Designing a minibinder against a Corynebacterium efficiens isomerase

How does a small helical protein grip a loop-rich surface where oily and charged side chains lie side by side? It has to cover the oily ones without stranding charges away from water. That is the problem facing a 68-residue minibinder against 1-(5-phosphoribosyl)-5-[(5-phosphoribosylamino)methylideneamino] imidazole-4-carboxamide isomerase from Corynebacterium efficiens.

Target: MTFTILPAVDVVNGQAVRLDQGEAGTEKSYGTPLESALRWQEQGAEWLHFVDLDAAFNRGSNHELMAEITRQLDIKVELTGGIRDDASLERALATGATRVNIGTAALEKPEWIADVIRRHGEKIAVDIAVRLENGEWRTKGNGWVSDGGDLWEVLERLDSQGCSRFVVTDVSKDGTLTGPNVDLLRDVAAATDAPIVASGGISTLEDVLGLAKYQDEGIDSVIIGKALYEHRFTLAEALEAVEKLG

Starting binder: MITIEDIEELRDQIVKKIGSLSKMEFYGVFFDVMDKAEEEGKDINSDNLQDFLDAIMSYIKERGIKIN

Computed backbone of the complex, before any changes:
Amino acid sequence: MTFTILPAVDVVNGQAVRLDQGEAGTEKSYGTPLESALRWQEQGAEWLHFVDLDAAFNRGSNHELMAEITRQLDIKVELTGGIRDDASLERALATGATRVNIGTAALEKPEWIADVIRRHGEKIAVDIAVRLENGEWRTKGNGWVSDGGDLWEVLERLDSQGCSRFVVTDVSKDGTLTGPNVDLLRDVAAATDAPIVASGGISTLEDVLGLAKYQDEGIDSVIIGKALYEHRFTLAEALEAVEKLG
Amino acid sequence: MITIEDIEELRDQIVKKIGSLSKMEFYGVFFDVMDKAEEEGKDINSDNLQDFLDAIMSYIKERGIKIN
């Protein structure tokens, strides 16, 4: 009963838009991201996967909005997007997120990520996006368009640096309803003792259960976005199905 | 004002036309096209999403962005 489902909420369209719609110095409207987060909580989520897309693309930061939303939640938050140095890391942690995900900077700054892992331990997960290119799994950074190196070399390094959790995305599955790359996820899980958060491709309850049955191999969580927003199943149905496995 | 639902609809329509585009690749293109529109003094909102879709498709074609 320890397989975790993290519904995703994306934040985009900037801090400036939010301020123009709210009343100065009083209660502010947070629109669809807040409504989505509260709806997932109402359906029984214990974790939210919270994404700052503006920060991820170096277009500012929504940390104040995301902190306010996090404060209104009773569930744990995993926050991702734009964490690239100590300043952005401190802003992300200050939102009240239980865990933060670091992607590109973990690939590009090996000494910095080692120090971050040492200082913050289990609050840090590394987000590894990969694409199969010429028979090799290549890690991807900078919005997943830049090569970050061989998956297995990157994984070995981060694991040796004490990384406590990996989020793994097959780029070809992200935002699709074609099923997760279970073989890849199992291969990654076999290469590290750290738990793996599966991301990308979930379409059906069978996909969720298909991942959950490999929990003993280290695939302990899944991020679900498109399937929930397209009503392929409800979050409550997925949570109940997973609970019955345990 | 363009909403998250508008943005997701844009992505869905693009995927219908070209097969697939990862979420992060989509947002990269989306932001580039939005920046170009702002440079040209154009407003992007819920009422002109088709124009924005057309611009995104043109940008994808010009850049030769890989389709899975």

All structures and binding outcomes here are computed predictions, not measurements. Each variant is made from the baseline, the best design so far. Substituted residues belong to the binder, and their contact partners to the target.

1. Q: Glu5 has no stable partner, while Lys23 forms a salt bridge with target Asp10. Does the Glu5→Lys + Lys23→Thr variant hold on more tightly? A: Seemingly not; its predicted grip stays similar, and the baseline stands. Lys5 pairs with target Glu27, and Thr23 adds a hydrogen bond to Asp174, perhaps offsetting the lost bridge.

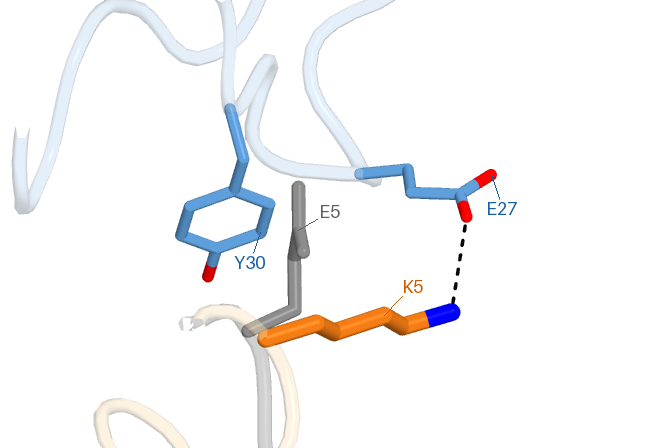
Glu5→Lys is shown near target Glu27 and Tyr30, with the old binder overlaid on the new pose, the old side chain gray, the new orange and target residues blue. Dashes in these pictures mark polar contacts in a single prediction; only those that persist from model to model count as bonds in the text.

2. Q: Ile2 grazes target Asn13, and Met34 grazes Arg59. Would Ile2→Met + Met34→Arg help or hurt? A: Neither, really, in the prediction, so neither is kept. The Met2 backbone hydrogen-bonds to target Gln15 and Arg34 to Asn13, but repulsion between Arg34 and target Arg59 may cancel the gain.

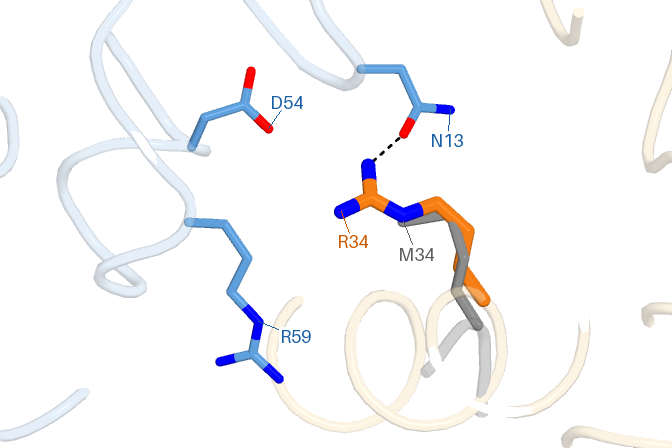
Met34→Arg is shown with target Asn13, Asp54 and Arg59.

3. Q: Arg11 hydrogen-bonds to the backbone of target Gly175, Asp12 pairs with Lys226, and Phe31 rests against Val12, Phe57 and Arg59. Is Arg11→Tyr + Asp12→Tyr + Phe31→Tyr better, worse or a tie? A: Worse, as computed, and it is dropped. No reliable placement emerges, so the contacts cannot show which tyrosine is responsible.

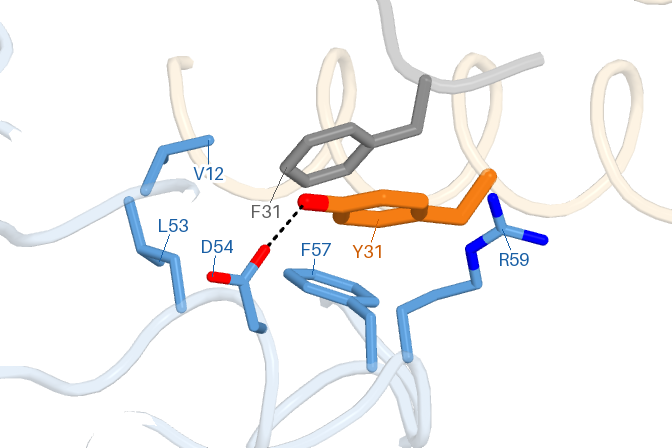
Phe31→Tyr is shown with target Val12, Phe57 and Arg59.

4. Q: Val15 and Met57 lack stable partners, and Lys23 still pairs with target Asp10. Would Val15→Ala + Lys23→Thr + Met57→Ile bind any differently? A: Yes, more strongly by prediction, and this becomes the baseline. Thr23 hydrogen-bonds to target Asp174, and the binder's tail reaches target Arg131 and Ser172. Thr23 also appears in a tie, so it cannot take sole credit.

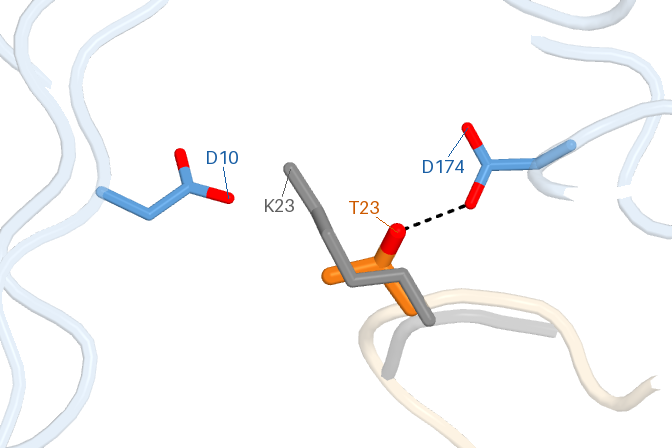
Lys23→Thr is shown with target Asp10 and Asp174.

5. Q: Glu5 now touches target Tyr30, and Phe31 covers Val12, Phe57 and Arg59. Is Glu5→Trp + Phe31→Ile an upgrade? A: No, a large predicted downgrade, and it is discarded. Trp5 spreads over target Ala24, Lys28, Tyr30 and Gly31, while Ile31 loses Val12. The missing phenyl ring or the bulky indole could be responsible; added contact does not guarantee a better fit.

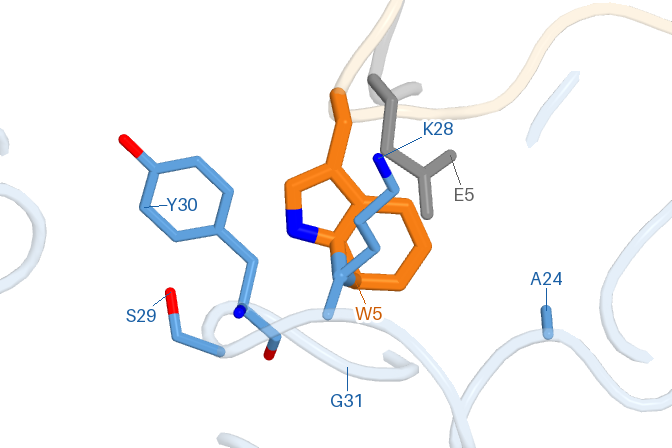
Glu5→Trp is shown with target Ala24, Lys28, Tyr30 and Gly31.

6. Q: Met1 brushes target Gln15, Lys17 has no lasting contact, and Tyr27 lies against Val12, Leu53 and Phe57. Is binding preserved, improved or reduced following Met1→Ser + Lys17→Arg + Tyr27→Phe? A: Preserved, as modelled, leaving the baseline unchanged. Ser1 and Arg17 find no partners. Phe27 keeps the ring's contacts and adds target Val17, suggesting that the hydroxyl is dispensable.

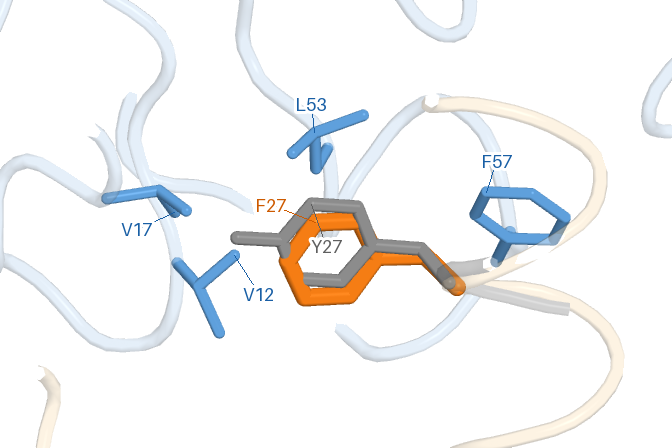
Tyr27→Phe is shown with target Val12, Val17, Leu53 and Phe57.

7. Q: Arg11 now only skims target Gly175, while Tyr27 occupies its oily patch. Does the Arg11→Tyr + Tyr27→Phe variant hold on more tightly? A: Seemingly yes; the predicted gain is slight, and both carry forward. The binder shifts, Tyr11 meets target Leu19 and Asp20, and Phe27 adds Val17 and Leu19. Binder Glu8 also hydrogen-bonds to the backbone of target Arg18. Better burial of Leu19 plausibly helps.

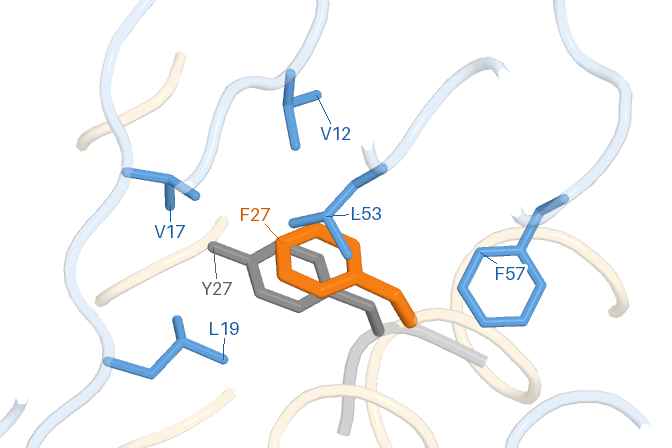
Tyr27→Phe is shown with target Val12, Val17, Leu19, Leu53 and Phe57.

8. Q: Glu5 is again unpartnered, and Asp12 just reaches target Asp20. Would Glu5→Lys + Asp12→Ser help or hurt? A: Help slightly, by prediction, giving a new baseline. Lys5 makes no lasting contact, while Ser12 hydrogen-bonds to the backbone of target Gly22. Removing a carboxylate near Asp20 may also ease repulsion.

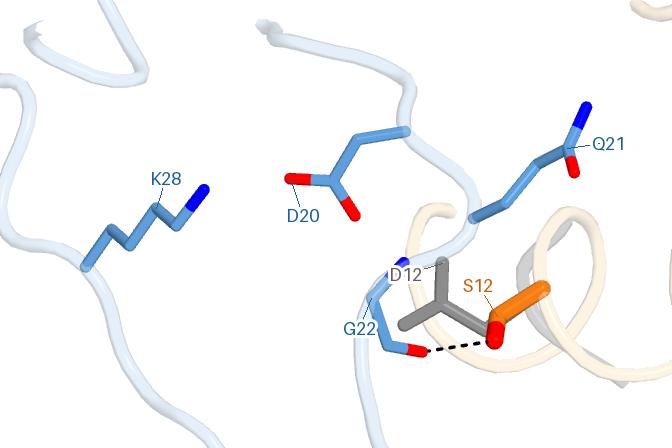
Asp12→Ser is shown with target Asp20, Gln21 and Gly22.

9. Q: Met34 grazes target Arg59, and Arg63, on the third helix, has no stable partner. Is Met34→Leu + Arg63→Asn better, worse or a tie? A: Slightly better, as computed, and both are kept. The contacts are essentially unchanged and do not explain the gain.

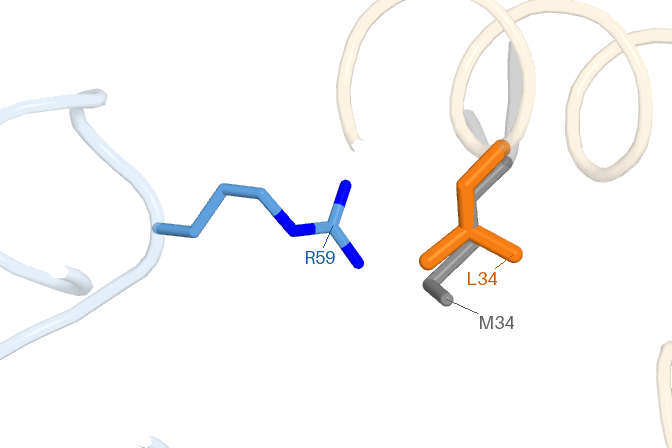
Met34→Leu is shown with target Arg59.

10. Q: On the second helix, Phe27 nestles among target Val12, Val17, Leu19, Leu53 and Phe57, and Glu38 pairs with Arg59. Would Phe27→Ala + Glu38→Tyr bind any differently? A: Yes, far more weakly by prediction, so the baseline stays. No dependable pose emerges. Emptying the hydrophobic patch is the likely cause, though the salt bridge is removed too.

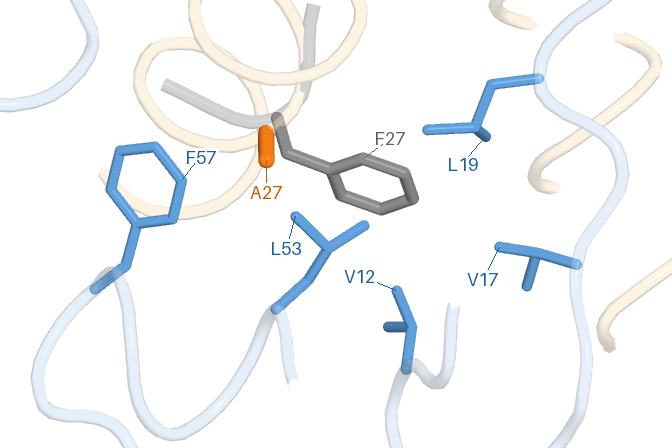
Phe27→Ala is shown with target Val12, Val17, Leu19, Leu53 and Phe57.

11. Q: Ala15 touches target Gln21, Ser22 touches Asp174, and Ile65 has no lasting contact. Is Ala15→Leu + Ser22→Lys + Ile65→Leu an upgrade? A: No, a steep predicted downgrade, and it is set aside. Leu15 keeps Gln21, Lys22 meets target Val171 and Ser172, and Leu65 stays unengaged. The binder shifts, taking its Thr23 off target Leu19 and Leu53, perhaps because the longer side chains crowd the interface.

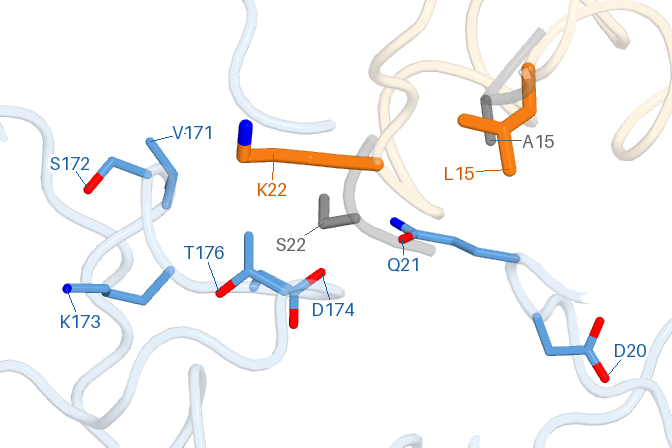
Ser22→Lys and Ala15→Leu are shown with target Gln21, Val171, Ser172 and Asp174.

12. Q: Ala15 sits against target Gln21, Ser20 skims Gln21 and Gly175, and Leu34 brushes Arg59. Is binding preserved, improved or reduced following Ala15→Leu + Ser20→Thr + Leu34→Gly? A: Greatly reduced, as modelled; none is kept. The pose moves, Leu15 retains Gln21, Thr20 only grazes it, and Gly34 loses contact. Leu15 is again a suspect, but glycine may also destabilize the second helix.

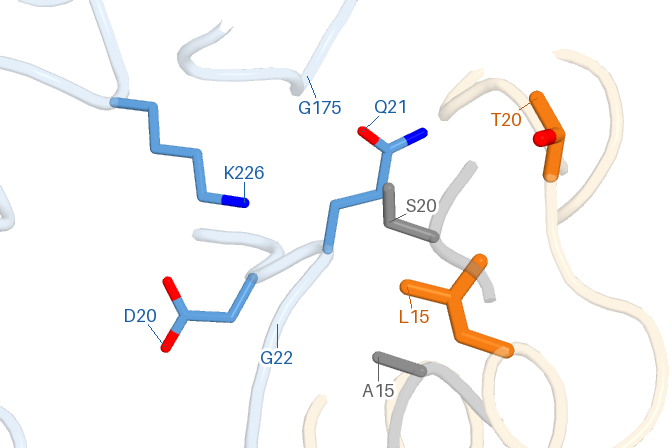
Ala15→Leu and Ser20→Thr are shown with target Gln21 and Gly175.

13. Q: Met1 and Ile67 lack stable partners, while Ser20, in a loop, skims target Gln21 and Gly175. Does the Met1→Ser + Ser20→Val + Ile67→Val variant hold on more tightly? A: Seemingly yes; its predicted grip tightens, and it becomes the baseline. Val20 settles against target Gly175 and Thr176. Since Ser1 and Val67 remain unengaged, this nonpolar contact is the likeliest reason, though it is not tested alone.

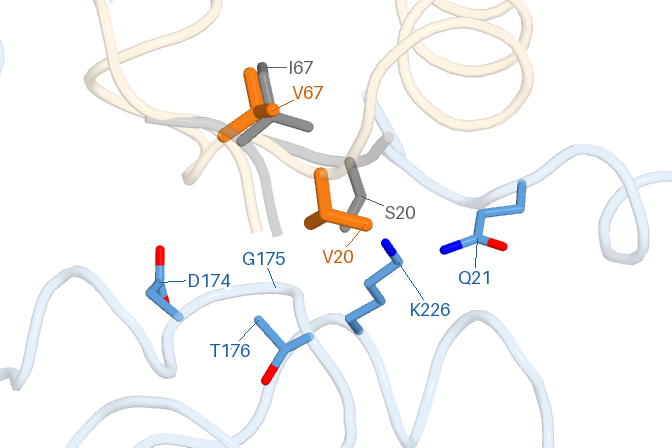
Ser20→Val and Ile67→Val are shown with target Gln21, Gly175 and Thr176.

14. Q: Ile4 covers target Val12, Gln15 and Val17, and Glu8 lies along Val17 and Arg18, bonding to the latter's backbone. Would Ile4→Val + Glu8→Asp help or hurt? A: Hurt slightly, by prediction, so both are dropped. Val4 trades Val12 for target Tyr30. Asp8 hydrogen-bonds to Tyr30 and the backbone of Leu19 and Asp20, but approaches Asp20's charge. Shorter reach and repulsion may outweigh the new bonds.

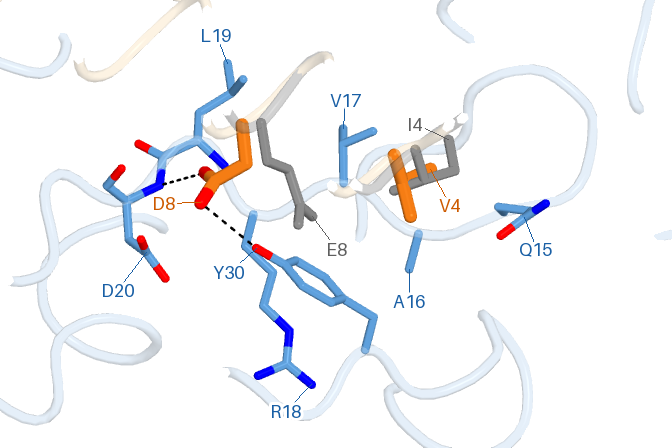
Glu8→Asp and Ile4→Val are shown with target Val17, Arg18, Asp20 and Tyr30.

15. Q: Ser12 now lightly touches target Asp20, Gln21 and Gly22, and Glu38 pairs with Arg59. Is Ser12→Glu + Glu38→Gln better, worse or a tie? A: A predicted tie, and the baseline stands. Glu12 leans on Gln21, while Gln38 only brushes Arg59. That salt bridge appears dispensable, unless Glu12 compensates.

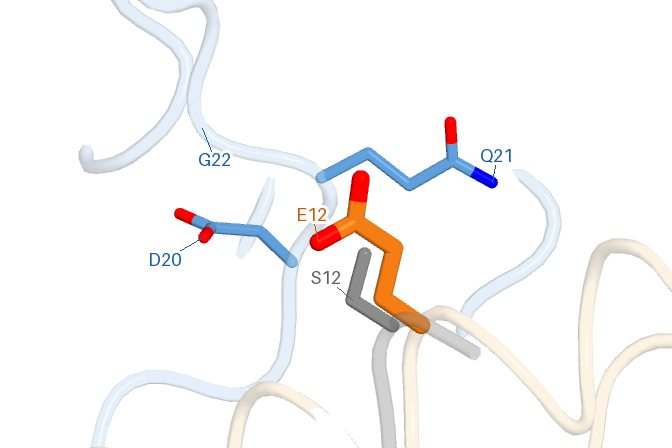
Ser12→Glu is shown with target Asp20, Gln21 and Gly22.

The best design is variant 13, predicted to bind far better than the start. It carries Met1→Ser + Glu5→Lys + Arg11→Tyr + Asp12→Ser + Val15→Ala + Ser20→Val + Lys23→Thr + Tyr27→Phe + Met34→Leu + Met57→Ile + Arg63→Asn + Ile67→Val.

Final binder: SITIKDIEELYSQIAKKIGVLSTMEFFGVFFDVLDKAEEEGKDINSDNLQDFLDAIISYIKENGIKVN

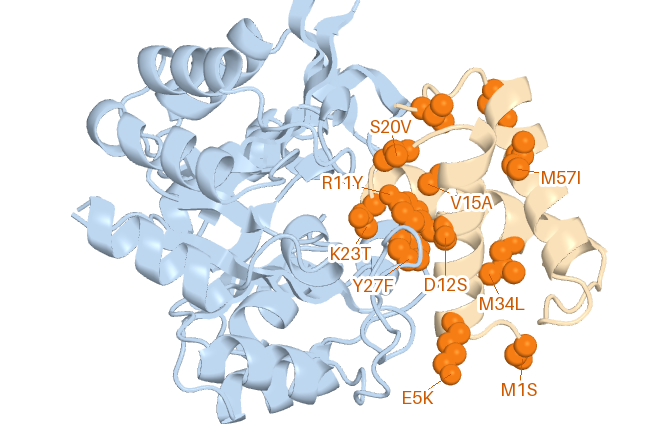
The final complex shows the target in pale blue, the binder in pale orange, and side chains that differ from the start as orange spheres.

What does this target want? The predictions favor a hydrophobic center, with binder Phe27 among target Val12, Val17, Leu19, Leu53 and Phe57, flanked by binder Ile4, Tyr11, Met24 and Phe31. They favor compact side chains nearby, namely binder Ala15, Val20 and Thr23. Acidic residues supply polar contacts: binder Glu8 reaches the backbone of target Arg18, Glu25 pairs with Arg131, and Asp35 with Arg59.

The predictions disfavor variants that remove the ring at binder position 27 or 31, add bulk at 5, 15 or 22, shorten 4 and 8, or put glycine at 34. Because these substitutions all come in groups, each preference remains an inference.